# Side-chain preferences at a nanobody–bacteriohemerythrin interface

A protein surface that mixes nonpolar side chains with arginines poses a chemical problem: a binder must exclude water from the former without leaving the latter buried and unpaired. The target here, bacteriohemerythrin from an uncultured Desulfovibrio species, presents such a surface across helices and adjoining loops. All structures and binding effects described are computed predictions, not laboratory measurements.

Target sequence: MTPDDIQWVREYAVGVDSIDNAHRELFAIVRRLHIITEQEKRYQWVAEEGIKYLKRYALKHFEDEEAYMRAIRYPGLPGHLLQHEGFRTRVLPRVEGHLAAAGYSPDAIQRFLTILRLWITRHILVHDKNIRPEGADTDTAAESRAKHNTF

Starting nanobody (VHH): QLQLQESGPGLVKPSETLSLTCTVSGGSISAPYSSWGWIRQPPGKGLEWIGHIYDGILAFYNPSLENRVTISVDTSKNQFSLKLSSVTAADTAVYYCARIVNNGLANFEVDVRGQGTLVTVSS

In silico complex, binder last:
Amino acid sequence: MTPDDIQWVREYAVGVDSIDNAHRELFAIVRRLHIITEQEKRYQWVAEEGIKYLKRYALKHFEDEEAYMRAIRYPGLPGHLLQHEGFRTRVLPRVEGHLAAAGYSPDAIQRFLTILRLWITRHILVHDKNIRPEGADTDTAAESRAKHNTF
Amino acid sequence: QLQLQESGPGLVKPSETLSLTCTVSGGSISAPYSSWGWIRQPPGKGLEWIGHIYDGILAFYNPSLENRVTISVDTSKNQFSLKLSSVTAADTAVYYCARIVNNGLANFEVDVRGQGTLVTVSS
Repeated sequence: MTPDDIQWVREYAVGVDSIDNAHRELFAIVRRLHIITEQEKRYQWVAEEGIKYLKRYALKHFEDEEAYMRAIRYPGLPGHLLQHEGFRTRVLPRVEGHLAAAGYSPDAIQRFLTILRLWITRHILVHDKNIRPEGADTDTAAESRAKHNTF
Repeated sequence: QLQLQESGPGLVKPSETLSLTCTVSGGSISAPYSSWGWIRQPPGKGLEWIGHIYDGILAFYNPSLENRVTISVDTSKNQFSLKLSSVTAADTAVYYCARIVNNGLANFEVDVRGQGTLVTVSS
């Protein structure tokens, strides 16, 4: 798996600069940690600190995203909050638990980073792209969601 | 050579739980970076992704089914399973188990697929 496989792409654009910039940075952090883990002999200490940073960044981003959704009165906010709560209380602890049980081995770090990237990617495509002001047209969001869920 | 085989009842009553098992042979379900999942094809319609579990750790589900679906892994039997609760006639389909490959950042692809098993939801 090459670092180029984990980049933010234009398909992920939500159309809100602050959200899109935070998403780009999340992918960049994940990519840097993949590279460090593959190339650095003392990777574990750097990876542990980088993973702490990644977690703080992701959780702060969700808070900022929630604030934005409140400000624009996004009708889907309650369902979106459930997705963020699921990440905080179920997804992240579960994935961290597997990483810790494996002693931060290179393979465990790569699995952790891959799983977070997959979760974030799906969350963007299925949930974040629906973010819109109260009363906005929903046809494009429905079309995008249907296409993503079909093989 | 990796092979996948679906098993389970072909007939399920409305409101009950559809339960299928996929047996993996010629490879390990515990192989790192593996995704194992389920797709279905309702009569006269295209394939619909149900969900998959990545690396035995995290499940991803089709949002339209998320409240009713559970995918789990039994590493001791080299099997994974699908449970879909509260079924209706709309859940009648050919169900396939599969190894899922992420082909980048946007789409899922099926690498290896089982033969499929027809499940009919009927009184």

Numbering is sequential along each chain and follows no antibody scheme. Each design is made from, and compared with, the best so far, termed the incumbent.

## CDR3 and the neighboring loops

The L105N design's predicted grip on the target is about as tight as before. In CDR3, Leu105 rests against target Tyr12, which the polar asparagine only grazes. New contacts from binder Leu47 to target Phe151 and binder Ala106 to target Thr121 may compensate. The starting design remains the incumbent.

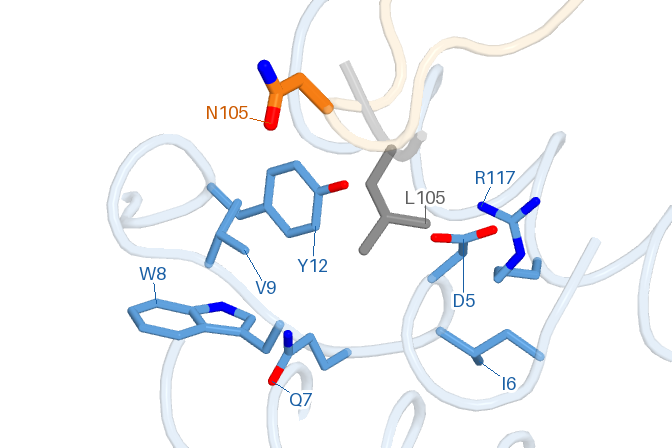
L105N near target Val9 and Tyr12, with the old side chain gray, the new one orange and target residues blue. Here and below, any dashes link polar atoms that lie close in one sampled model; the text follows the consensus of the predictions, so the two can differ.

With P32S, A59P and A106L, one in each CDR, the modelled interface is plausibly less stable. Binder Pro32 and Ala59 have no persistent target contact, and Ala106 only brushes target Leu125 and His148. The variant cannot be placed reliably, and the contacts do not explain the decline.

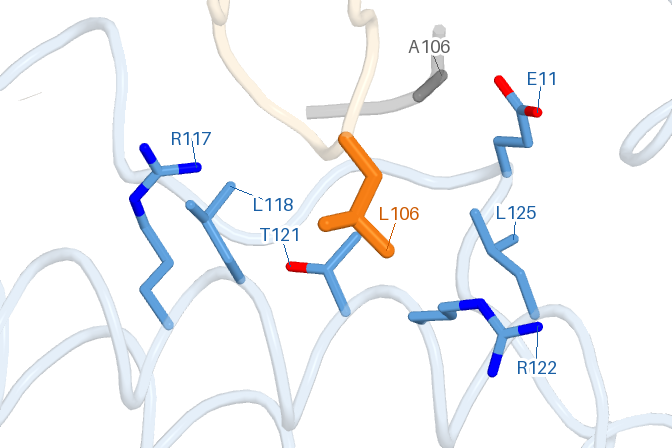
A106L, overlaid on the earlier pose, near target Thr121, Arg122 and Leu125.

G104Y appears to leave predicted binding essentially unchanged. Gly104 skims target Arg117, whereas the tyrosine lies against target Val9 and forms a backbone hydrogen bond with Tyr12. Binder Leu105 shifts from target Tyr12 to Glu11, and binder Ala106 meets Thr121. This rearrangement is not retained.

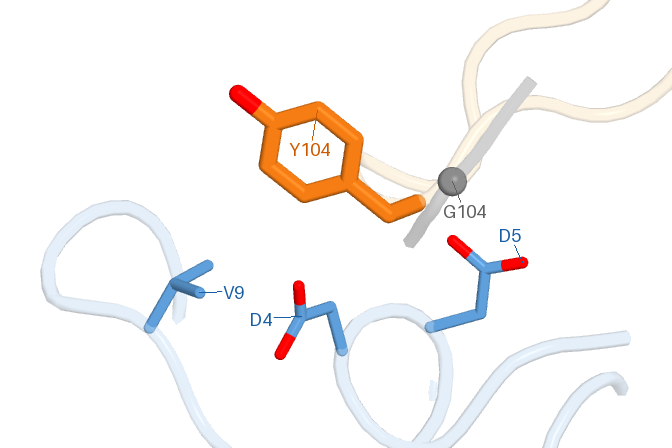
G104Y with target Asp4, Asp5 and Val9.

Per the model, binding after G56S, L105N and E109Y moves upward, making this design the incumbent. Binder position 56 stays marginal to target Arg94, and Asn105 gives up close packing with target Tyr12. Tyr109, unlike the glutamate, settles against target Thr150, while binder Leu47 gains Phe151. The new ring is a plausible contributor, although its effect is not isolated.

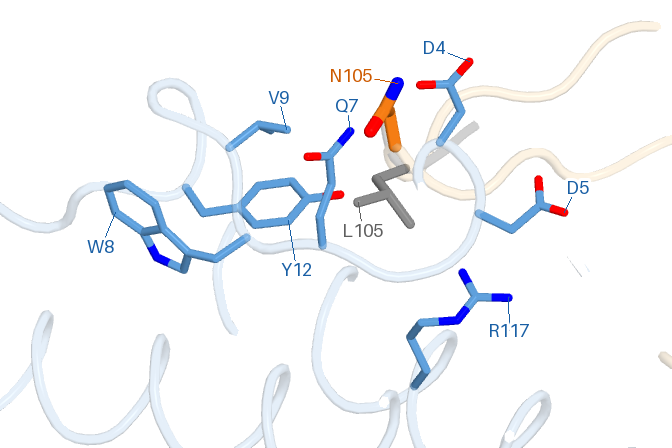
L105N with target Val9, Tyr12 and Arg117.

## CDR2 and the helical face

The P32L, Y54H, I57M design's computed grip is far looser than before. In the incumbent, binder Tyr54 covers target Thr114, Ile115 and Leu118, while binder Ile57 contacts His98 and Ile115 and makes a backbone hydrogen bond to Arg94. Binder Pro32 hardly reaches target Arg111. No dependable pose emerges; the smaller, more polar histidine may suit this patch poorly, but any of the substitutions could contribute.

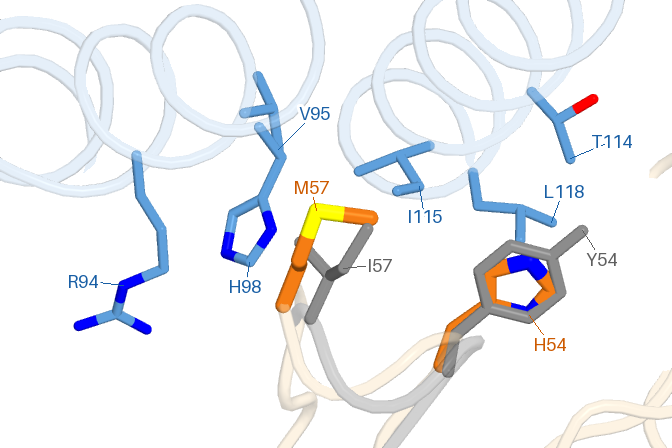
I57M and Y54H with target Arg94, His98, Ile115 and Leu118.

After Y54R, F60Y and G104A, the predicted interface is much less stable, and its geometry is uncertain. Arginine brings charge to the largely nonpolar patch beneath binder Tyr54. Binder Phe60, which lies against target Leu118, Trp119 and Arg122, acquires a hydroxyl, and alanine may restrict the backbone through which Gly104 bonds to target Tyr12. These possible costs cannot be separated.

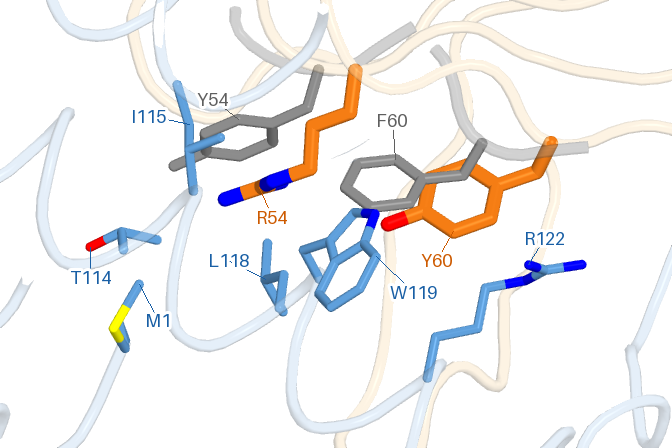
Y54R and F60Y with target Ile115, Leu118, Trp119 and Arg122.

D55K appears to impair binding in the model. Binder Asp55 packs against target Arg111 and forms a salt bridge with it. The lysine variant has no reliable placement, consistent with losing that attraction and setting two positive charges side by side.

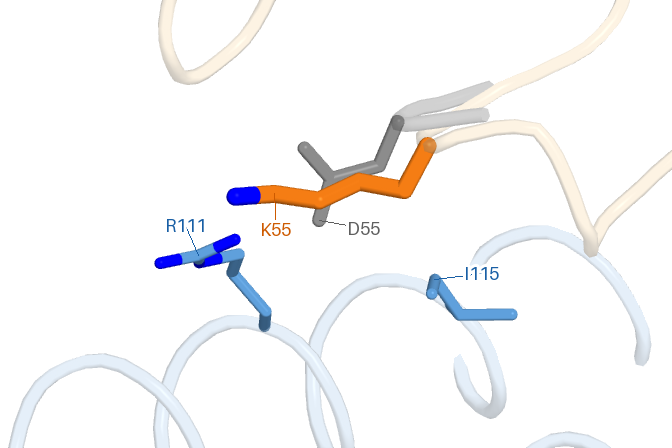
D55K, overlaid on the earlier pose, with target Arg111 and Ile115.

After Y54F, computed binding moves upward, and the substitution is kept. Phenylalanine covers the same target residues as tyrosine, namely Thr114, Ile115 and Leu118, while binder Asn107 gains contact with target His148. Removing the hydroxyl probably lowers the cost of burying the ring.

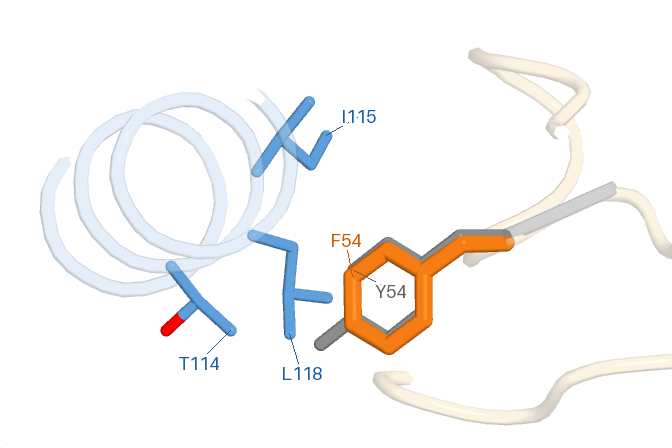
Y54F with target Thr114, Ile115 and Leu118.

The N102V design's predicted grip is tighter than before, and it becomes the incumbent. CDR3 Asn102 only grazes target Leu118, whereas valine packs against it; binder Ile57 also gains target Val95. Replacing an amide with a compact hydrocarbon likely extends the nonpolar cluster around that leucine.

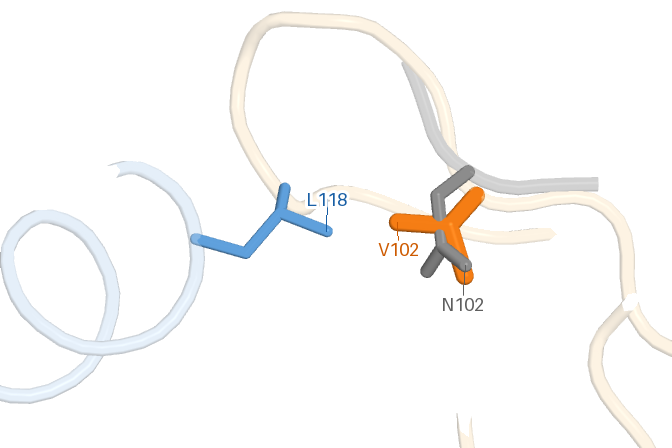
N102V with target Leu118.

The interface after D55I is predicted to be far less stable. Binder Asp55 contacts target Ile115 as well as its salt-bridge partner Arg111, and the isoleucine variant yields no trustworthy pose. Since positive and nonpolar replacements both fare poorly, the carboxylate itself probably matters.

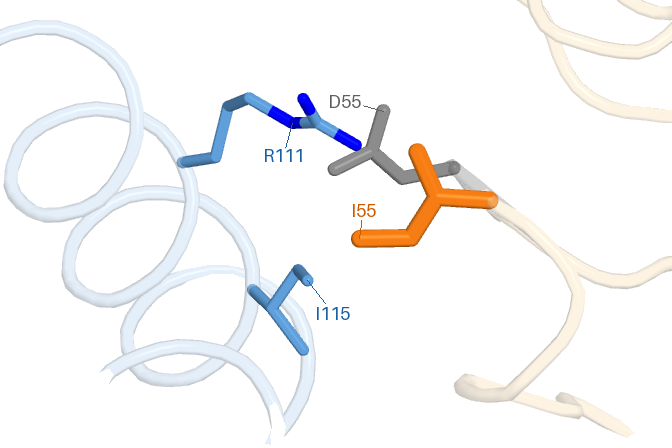
D55I, overlaid on the earlier pose, with target Arg111 and Ile115.

## CDR3 and the target's terminal segments

Together, N105V and A106V appear to impair predicted binding. Asn105, which in this incumbent hydrogen-bonds to target Tyr12, gives way to a valine that merely rests against it. Binder position 106 switches from target Thr121 to Leu125. The lost bond or the added bulk may be responsible, though the earlier parity of leucine and asparagine at 105 cautions against blaming the bond alone.

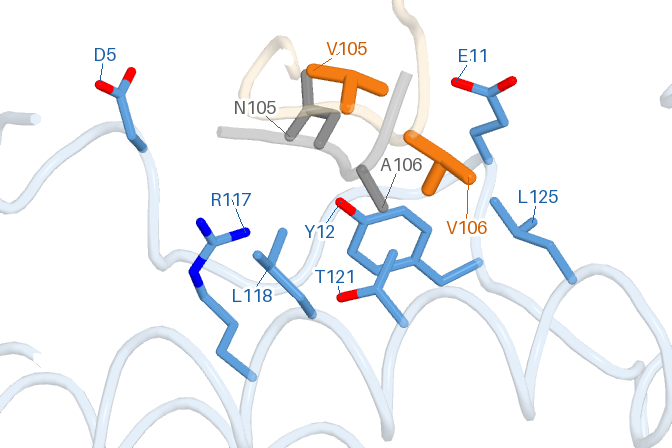
N105V and A106V with target Tyr12, Thr121 and Leu125.

Per the model, binding after F108L moves neither appreciably up nor down, so Phe108 stays. Leucine loses contact with target Phe151 but preserves packing with Asn149 and the backbone hydrogen bonds to Asn149 and Thr150. Framework Trp49 trades target Arg122 for Asn149. The main chain at 108 may therefore matter more than the ring.

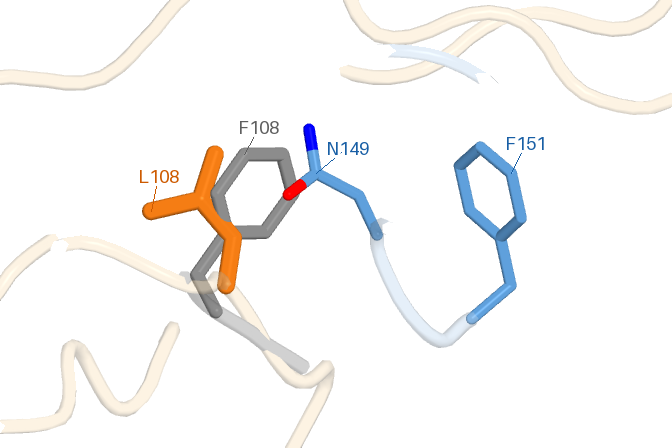
F108L with target Asn149 and Phe151.

The N107R, Y109E design's modelled grip is looser than before. Binder Asn107 lightly touches target His148 and Asn149, and Tyr109 leans on Thr150; neither replacement holds a steady contact. Binder Phe108 also loses its backbone hydrogen bonds, and Leu47 leaves target Phe151. This fits a role for Tyr109 in securing the target's C-terminal tail, although the arginine may share responsibility.

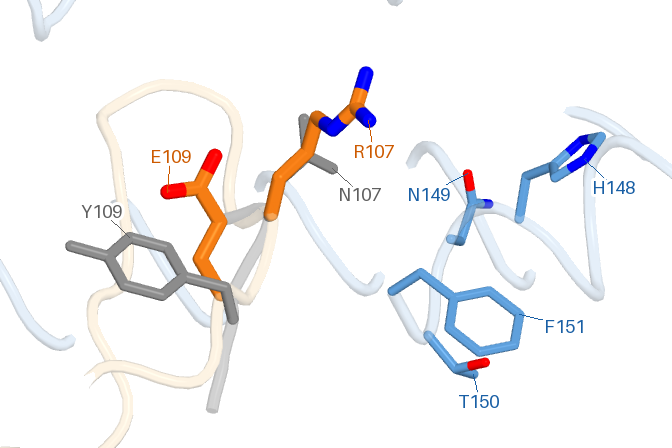
N107R and Y109E with target His148, Asn149, Thr150 and Phe151.

With F54I, Y61G and G104D, the computed interface is much less stable. Ile54 scarcely reaches target Leu118 in the patch that phenylalanine covers, and binder Phe60 loses that leucine. Gly61 lacks the backbone hydrogen bond of Tyr61 to target Arg122. Asp104 keeps glycine's backbone bond to target Arg117 but approaches the like-charged target Asp5. Lost contacts and repulsion may both contribute.

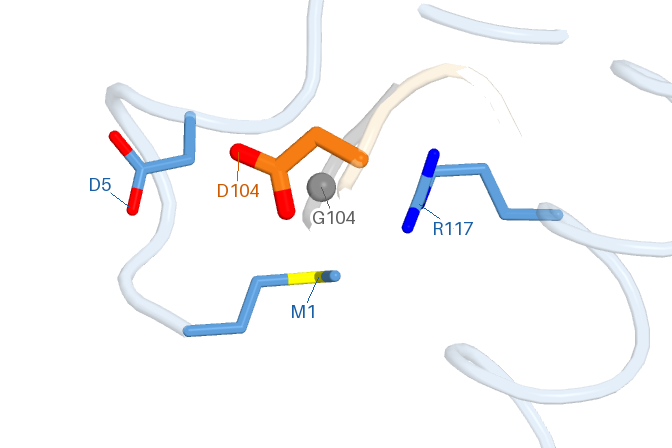
G104D with target Met1, Asp5 and Arg117.

G104Y with N107T appears to improve predicted binding, and both are retained. Tyr104 preserves the backbone bond to target Arg117 and adds packing against Met1. Thr107 sits against target His148, which asparagine only brushes. Binder Asn105 exchanges its hydrogen bond with target Tyr12 for packing, and Ala106 gains target Arg122. Broader packing may explain the gain, but G104Y alone is neutral in the starting background, and neither substitution is isolated here.

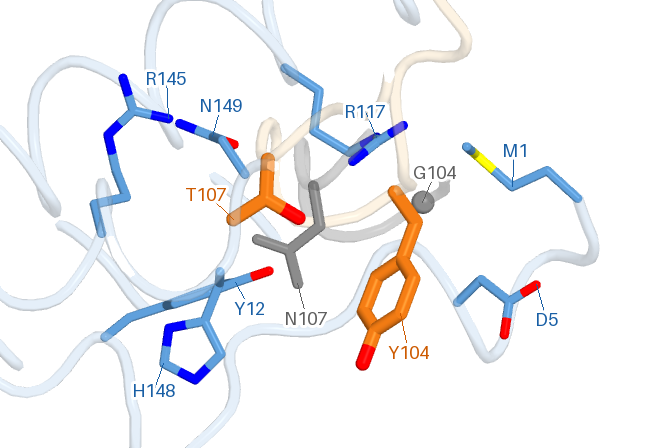
G104Y and N107T with target Met1, Arg117 and His148.

## The assembled interface

The best design carries Y54F, G56S, N102V, G104Y, L105N, N107T and E109Y. It is predicted to bind far better than the start, with a confidently modelled interface.

Final sequence: QLQLQESGPGLVKPSETLSLTCTVSGGSISAPYSSWGWIRQPPGKGLEWIGHIFDSILAFYNPSLENRVTISVDTSKNQFSLKLSSVTAADTAVYYCARIVVNYNATFYVDVRGQGTLVTVSS

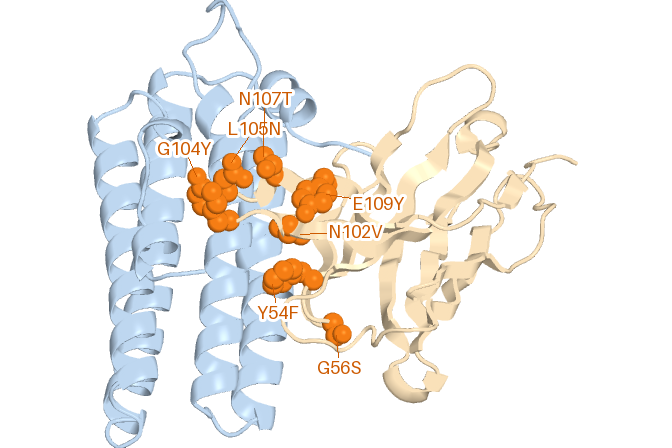
The final complex, with the target pale blue, the binder pale orange and side chains that differ from the start as orange spheres.

The predictions favor nonpolar coverage of target Ile115 and Leu118, with phenylalanine at binder position 54 and valine at 102, beside an aspartate at 55 that pairs with target Arg111. Binder Ile57, Leu58 and Phe60 complete this hydrophobic surface, and the backbones of 57 and 61 bond to target arginines, although none of these positions is varied alone.

At the target's tail, the favored arrangement pairs the backbones of binder 108 and 110 with Thr150, places Tyr109 against that residue, and surrounds target Phe151 with framework Ile39, Leu47 and Trp49. Either phenylalanine or leucine serves at 108, and binder Tyr104 and Thr107 are favored as a pair.

The predictions argue most directly against removing the negative charge at 55. On the weaker evidence of combined substitutions, they also disfavor histidine, arginine or isoleucine at 54, an acid at 104, larger side chains at 106, and charged residues at 107 and 109.